The site on this DUF768 domain-containing protein from Bradyrhizobium posed a problem of mixed chemistry. On its largely helical surface, aromatic and aliphatic side chains lay among acids, bases and amides. Covering nonpolar groups is generally favorable, but a binder that does so may also strip water from their polar neighbors, which then need new partners.

Target sequence: MSTKVREFIDFWIENSIHAFDRIGAGGASQDVAELARRCIQMARDQGISERAINAEIGNLAEYIARELAAANKAETTRRQHEKGGRSEG

Starting nanobody (VHH) sequence: EVQLVESGGGLVQPGGSLTLSCAASGFTVSSYLMAWYRQAPGKKRELVAAISRKGTTLYMDSVKGRFTISRDNAKNSVYLQMNSLRAEDTAVYYCARLGDDFNDILSWGQGTLVTVSS

The predicted pose of the binder on its target:
């Protein structure tokens, strides 16, 4: 039960959260409130309630904000690696 | 000119297995969220399985443990291994290229029919 919810959330986050407010092919906003609304709508279409999401991960908006910050940190690290690699060459 | 070409559908008995293939051209499959959808007569098209750019997978509950989505980057192809097939799995199966969100379907294949019948 809870495994299905976590699997859905992890997959959705991976594919919907983009570093530095990048816009996907569909032009989707990286605003936390809009992301939360889209996540809840998609979950509902899959038979997963907002209550089930909150029970599994806590506050969805806060969870999304943390994942967005993690994506930005990861992208910053990647860009530092590219910059450092060029400097060594 | 993006193309997705499904193959491998056919008639199979309950309990049987099929492997569906999706050959892609015009883009690199590993750069996109890829998925299999299916549509049974009179029903809405539904997500069956998805594979992320990083290789993480998601399955609908009714196929979990029986179906496996996979990707072969060298062949630029996505596969759906279907085991322990049931009559309820009868549908047209579609390969899809998705954008950054499940709701953002960029391309569809033409579909391949799977019929599970004794």
């Amino acid at each position: 039960m809870s495994t299905k919810v976590r699997e859905f959330i992890d997959f959705w986050i991976e594919n919907s959260i983009h570093a530095f407010d990048r816009i996907g092919a569909g032009g989707a906003s990286q605003d936390v409130a809009e992301l939360a609304r889209r996540c809840i709508q998609m979950a509902r279409d899959q038979g997963i309630s907002e209550r089930a999401i909150n029970a599994e991960i806590g506050n969805l908006a806060e969870y999304i904000a943390r994942e967005l910050a993690a994506a930005n940190k990861a992208e910053t690290t990647r860009r530092q690696h590219e910059k450092g690699g060029r400097s060594e060459g | 000119e993006v193309q997705l070409v499904e193959s491998g559908g056919g008639l199979v008995q309950p309990g049987g297995s099929l492997t569906l293939s999706c050959a892609a051209s015009g883009f690199t499959v590993s750069s996109y969220l890829m998925a299999w959808y299916r549509q049974a007569p009179g029903k809405k098209r539904e997500l069956v399985a998805a594979i992320s750019r990083k290789g993480t997978t998601l399955y609908m509950d009714s196929v979990k443990g029986r179906f496996t989505i996979s990707r072969d980057n060298a062949k630029n192809s996505v596969y759906l291994q279907m085991n322990s097939l049931r009559a309820e799995d009868t549908a047209v199966y579609y390969c899809a290229r998705l954008g950054d969100d499940f709701n953002d379907i960029l391309s569809w294949g033409q579909g391949t029919l799977v019929t599970v019948s004794s």

All structures and binding effects described here, however plausible, were computed rather than measured. Numbering runs sequentially along each chain and follows no antibody scheme. Each mutant was made by substitution in the template, the best nanobody up to that point. The first template was the starting design, which could not be placed on the target with confidence.

## Mutant 1, in CDR3

D100→S/N103→F was predicted to leave binding about the same. The pair removed a negative charge from the loop and added an aromatic ring, but the nanobody's position remained uncertain, so there were no reliable contacts to interpret. The starting design remained the template.

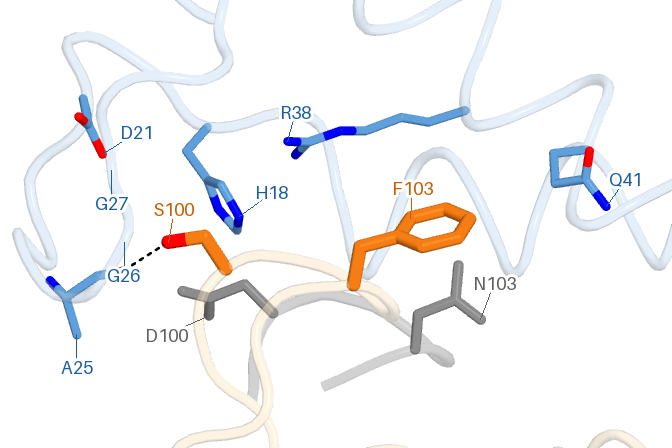
D100→S/N103→F is shown with target residues including H18, D21 and R38, with old side chains in gray, new ones in orange and the target's residues in blue. In every panel, a dashed line is a polar contact in that particular model; the description keeps to bonds found in a majority of the models.

## Mutant 2, in CDR3

By the score, D100→N was roughly level with the template, and it was not kept. An amide replaced an acid of nearly the same shape, and the binding mode stayed unresolved. Removing this charge apparently did little by itself.

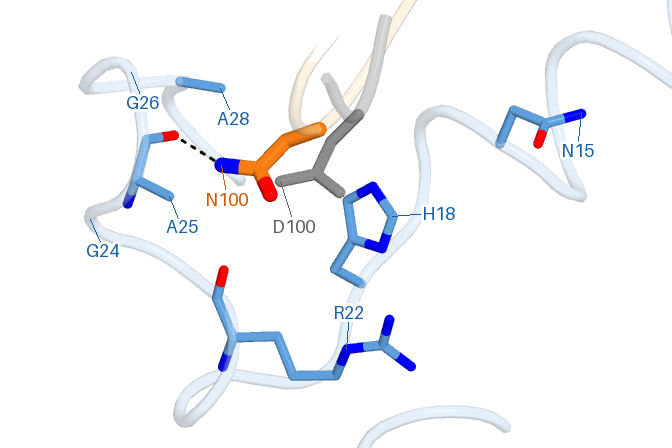
D100→N is shown with target residues including N15, H18 and R22.

## Mutant 3, in CDR3

D100→H/F102→I made no appreciable difference to predicted binding. This mutant did adopt a defined position: H100 lay against target H18 and formed a backbone hydrogen bond with it, while I102 nestled among target F11, W12, N15 and M42. Those contacts brought no advantage over the template, and neither substitution was carried forward.

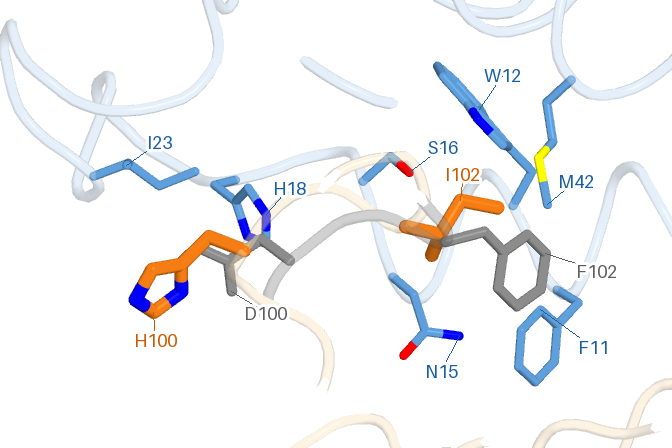
D100→H/F102→I is shown with target residues including F11, W12, H18 and M42.

## Mutant 4, in CDR2

S52→K was predicted to weaken binding. A small hydroxyl side chain gave way to a long, positively charged one. Neither version could be placed reliably, so the cause was unclear, and S52 stayed.

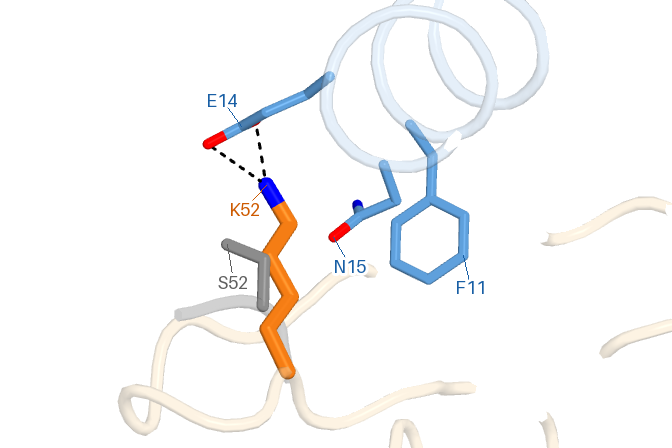
S52→K is shown with target F11, E14 and N15.

## Mutant 5, in CDR1 and CDR2

L33→T/T56→L was superior by the score and became the template. The nanobody now settled into a defined position. T33 rested on target F11 and hydrogen-bonded to target N15, while L56 lay against target D10 and F11.

Threonine offers a methyl group and a hydroxyl, which plausibly suited a spot where an aromatic ring adjoined an amide. The leucine side chain it replaced could not have made that hydrogen bond. Because the substitutions came together, however, neither could be given sole credit.

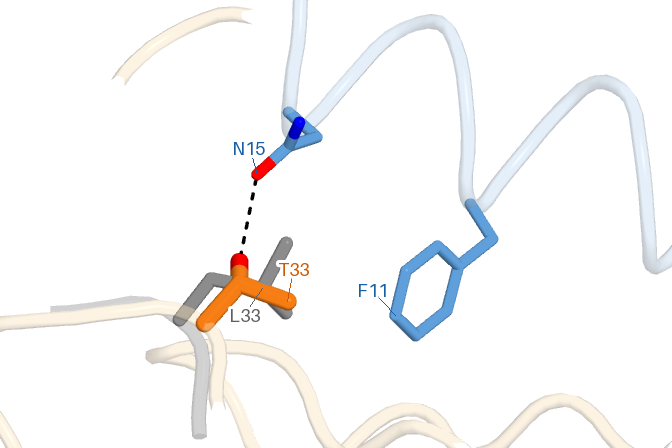
L33→T is shown with target F11 and N15.

## Mutant 6, in CDR2

K54→R/L58→V was inferior by the score. In the template, K54 leaned on target E14 and made a backbone hydrogen bond to it, and L58 covered target F8 and F11. The mutant had no dependable placement. The shorter valine may have failed to reach the two rings, although the arginine could also have contributed.

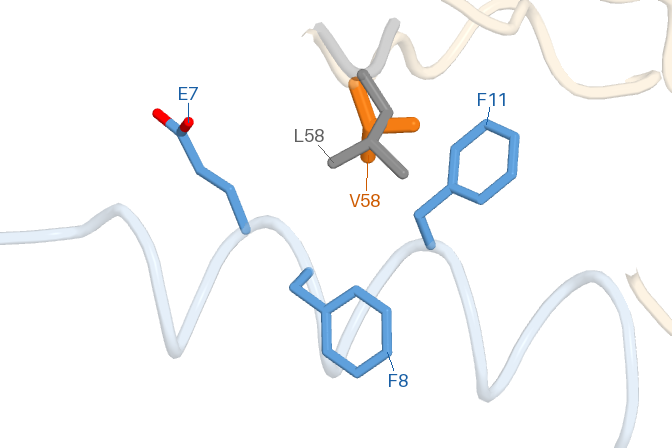
L58→V is shown with target E7, F8 and F11.

## Mutant 7, in CDR2

Weaker binding was predicted for K54→R/L56→S. The template's K54 had engaged target E14, and its L56 had met target D10 and F11, but with both replaced the complex became uncertain. Serine offers little nonpolar surface to an aromatic ring, which was one possible cause. K54→R, shared with the previous mutant, was another.

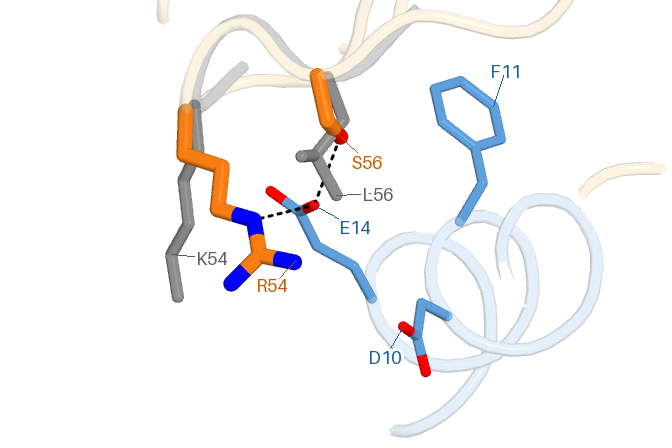
K54→R/L56→S is shown with target D10, F11 and E14.

## Mutant 8, in CDR2 and CDR3

K54→F/D101→S was predicted to weaken binding. It removed both the lysine beside target E14 and the aspartate that formed a salt bridge with target R38, and no clear binding mode remained. Giving up two complementary charges at once may have been costly, but their separate effects could not be judged.

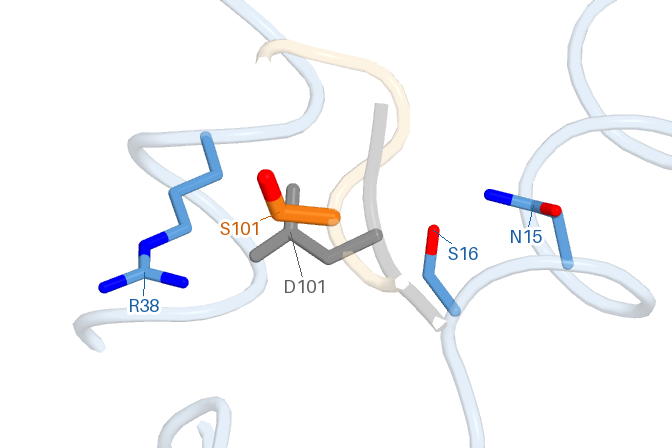
D101→S is shown with target N15, S16 and R38.

## Mutant 9, in CDR2

A50→W came out inferior to the template by the score. The methyl group of A50 had sat directly against target F11, and with tryptophan there the nanobody lost its defined position. The likeliest reading was that an indole could not fit where the two proteins approached so closely.

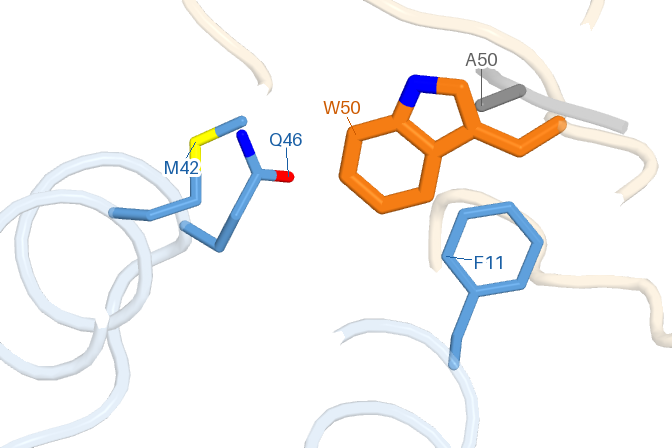
A50→W is shown with target F11, M42 and Q46.

## Mutant 10, in CDR1 and CDR3

For T33→L/N103→T, the prediction was weaker binding. T33 had contacted target F11 and hydrogen-bonded to target N15, whereas N103 had only grazed target R38. Like the starting design, which also carried L33, the mutant could not be positioned reliably. This pointed toward the loss of T33, without excluding an effect at 103.

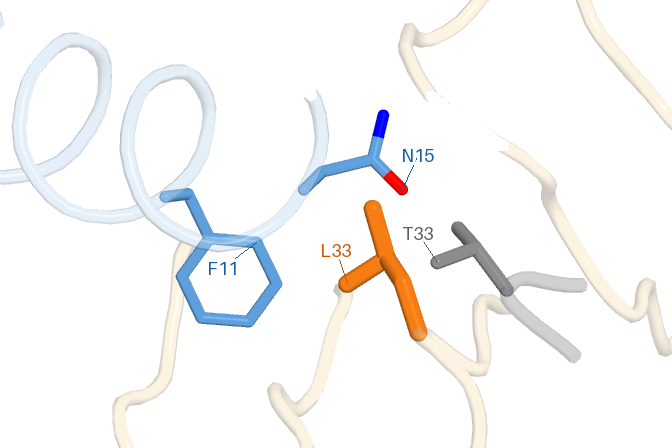
T33→L is shown with target F11 and N15.

## Mutant 11, in CDR3

D101→T was predicted to strengthen binding and joined T33 and L56 in the template. The salt bridge to target R38 became a hydrogen bond, and T101 also fitted against target S16 and A28. Next to it, the binder's F102 gained a backbone hydrogen bond to target S16.

Here the gain belonged to a single substitution. Threonine seemed to seat the loop better while still giving the arginine a polar partner, and that apparently outweighed the lost charge pair.

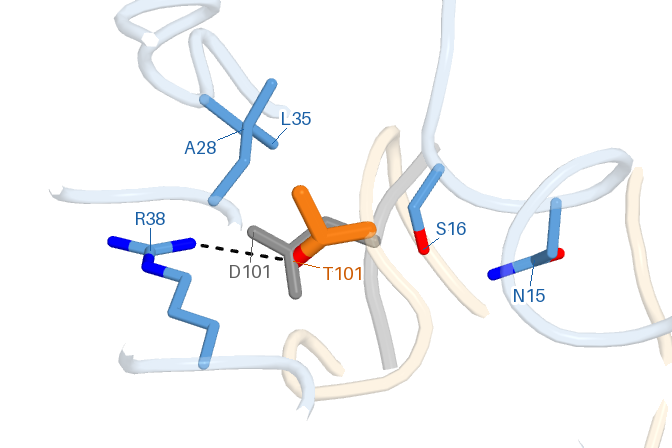
D101→T is shown with target residues including S16, A28 and R38.

## Mutant 12, in CDR1 and CDR2

By the score, T33→V/L56→F was inferior to the new template. V33 still touched target F11 and N15 but lost the hydrogen bond to the latter. Where L56 had reached both target F11 and E14, F56 met only the glutamate. Since valine is nearly the shape of threonine, the result suggested that the hydroxyl mattered, though the lost ring contact at 56 could also have explained it.

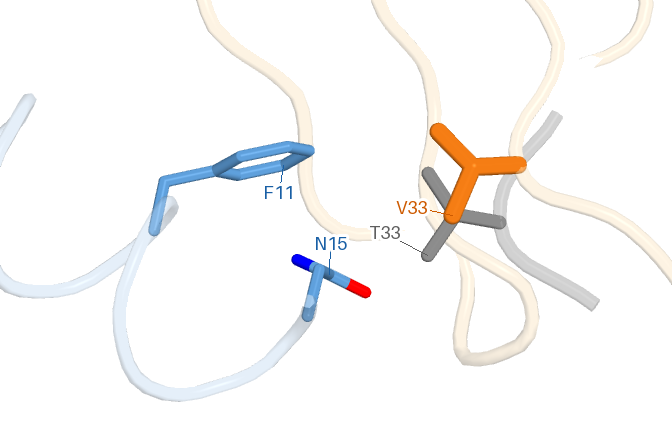
T33→V is shown with target F11 and N15.

## Mutant 13, in CDR1 and CDR3

T33→F/T101→D was predicted to weaken binding. F33 spread across target F11, E14 and N15, without threonine's hydrogen bond. D101 recovered the salt bridge to target R38, kept contact with target A28 and made a backbone hydrogen bond to target N15, but it no longer rested on target S16.

The rest of CDR3 loosened. D100 and F102 lost their backbone hydrogen bonds to target H18 and S16, respectively, and N103 came away from target R38. A larger ring and a restored charge pair seemingly could not repay these losses.

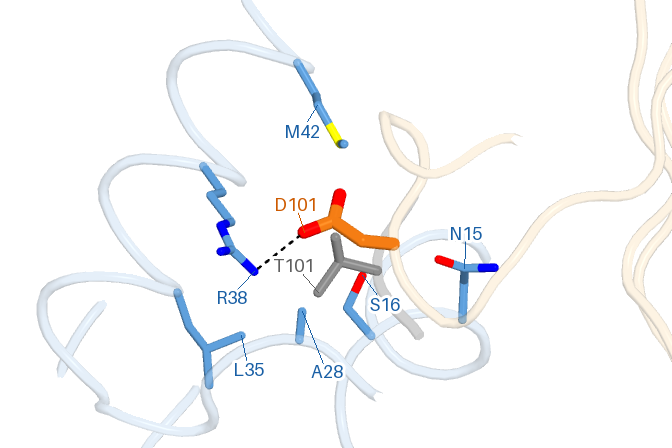
T101→D is shown with target residues including N15, S16, A28 and R38.

## Mutant 14, in CDR2 and CDR3

Stronger binding was predicted for L58→Y/N103→D, and both substitutions entered the template. Y58 preserved leucine's contacts with target F8 and F11, extended to target E7 and Q46, and hydrogen-bonded to that glutamine. D103 stayed against target R38 and added a salt bridge, while T101 now also pressed against the arginine.

Tyrosine plausibly suited an aromatic patch with a polar edge, and the acid at 103 paired with the arginine without sacrificing T101. Together they appeared to outweigh two losses: the backbone hydrogen bond from K54 to target E14, and the salt bridge from framework D61 to target K4.

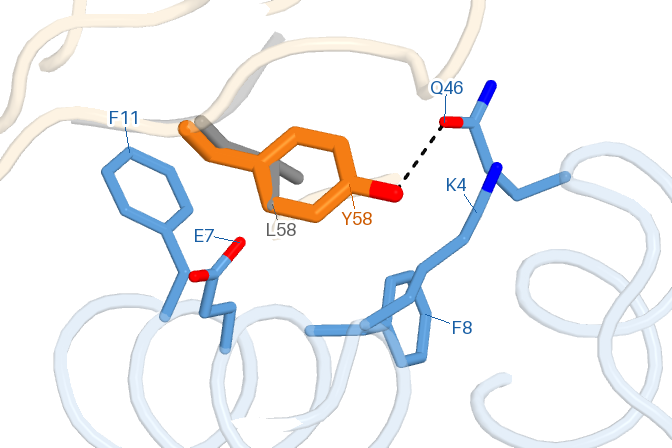
L58→Y is shown with target K4, E7, F8, F11 and Q46.

## Mutant 15, in CDR2

S52→R/L56→S proved inferior by the score. R52 maintained serine's contact with target F11 and exchanged its hydrogen bond to target E14 for a salt bridge. S56, however, only brushed target F11, whereas leucine had covered both that ring and target E14.

Elsewhere, framework L47 gained contact and a backbone hydrogen bond with target Q46, but K54 drew away from target E14 and D100 from target A28. The lost packing may have cost more than the new bonds returned, or the bulky arginine may itself have shifted the fit.

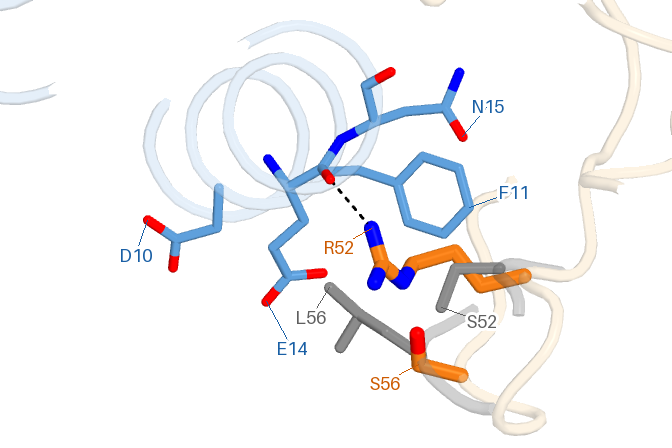
S52→R/L56→S is shown with target D10, F11, E14 and N15.

## Mutant 16, in CDR2 and CDR3

L56→T/G99→R was predicted to strengthen binding and became the template. T56, the original residue, stayed on target F11 and replaced leucine's packing against target E14 with a hydrogen bond. L47 gained a backbone hydrogen bond to target Q46 and D103 reached target M42, while K54 eased off target E14.

Neither glycine nor arginine at 99 held a lasting contact with the target, so any contribution was presumably indirect, perhaps through loop shape. The result also showed that L56 was not required for a defined interface in this background.

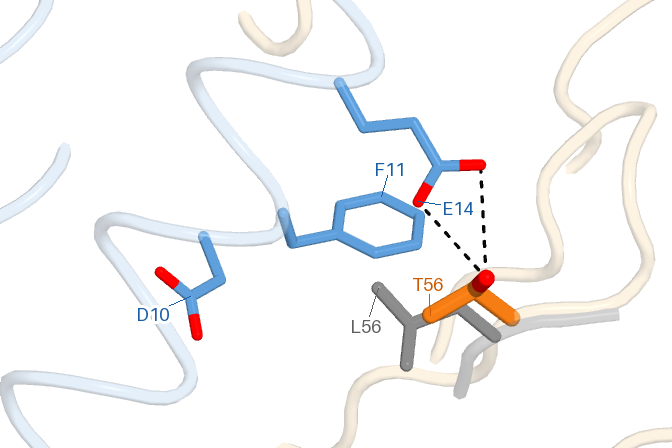
L56→T is shown with target D10, F11 and E14.

## Mutant 17, in CDR2 and CDR3

K54→R/D104→V was far inferior by the score and was discarded. Both lysine and arginine at 54 merely skimmed target E14. D104 had marginal contact with target R38, as did V104 with target A28 and R38. These contacts did not explain so large a drop. D104 might have supported the conformation of CDR3, but that remained conjecture.

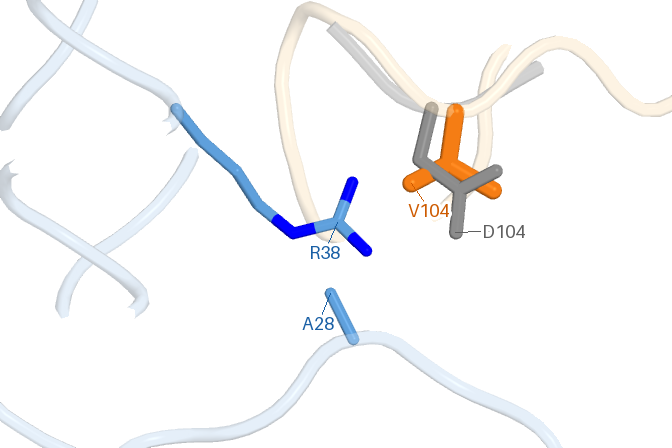
D104→V is shown with target A28 and R38.

## The final template

Mutant 16 was the best design overall, far superior to the start by the score and with a confidently predicted interface. Its net substitutions were L33→T/L58→Y/G99→R/D101→T/N103→D, position 56 having returned to threonine.

Final sequence: EVQLVESGGGLVQPGGSLTLSCAASGFTVSSYTMAWYRQAPGKKRELVAAISRKGTTYYMDSVKGRFTISRDNAKNSVYLQMNSLRAEDTAVYYCARLRDTFDDILSWGQGTLVTVSS

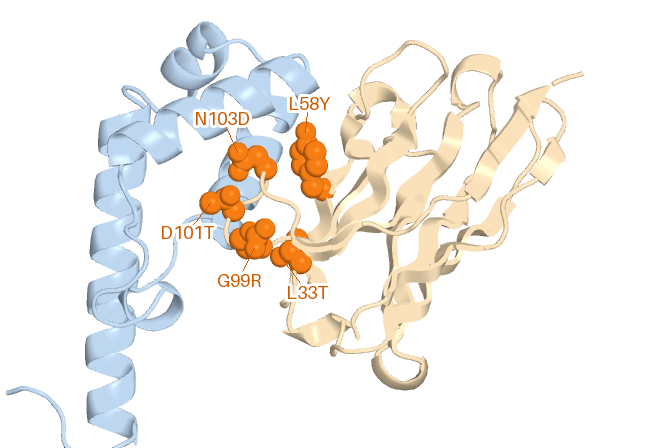
The whole final complex is shown with the target in pale blue, the binder in pale orange and the side chains that differ from the start as orange spheres.

## What the predictions favored

The predictions favored surrounding target F11 with side chains that could also bond to its polar neighbors. The binder's T33, S52, T56 and Y58 all touched this ring and all carried a hydroxyl. T33 hydrogen-bonded to target N15, S52 and T56 to target E14, and Y58 to target Q46. A small residue at binder position 50 completed the fit.

In CDR3, the favored arrangement set the hydrophobic F102 against target F8, F11, W12 and M42. On either side of it, a compact, neutral T101 and an acidic D103 shared target R38, while backbone hydrogen bonds tied the loop to target S16 and H18. Framework K44 and K64 added salt bridges to target D45 and E7, respectively, although neither lysine was varied.

The clearest things to avoid were tryptophan at binder position 50, lysine at 52 and aspartate in place of threonine at 101, each supported by a single substitution. Paired substitutions argued less directly against purely nonpolar residues at 33, arginine at 52, serine or phenylalanine at 56, valine at 58, and replacing K54 or D104. Extra bulk or an extra salt bridge did not reliably help predicted binding, which was strongest where close packing and polar bonding came together.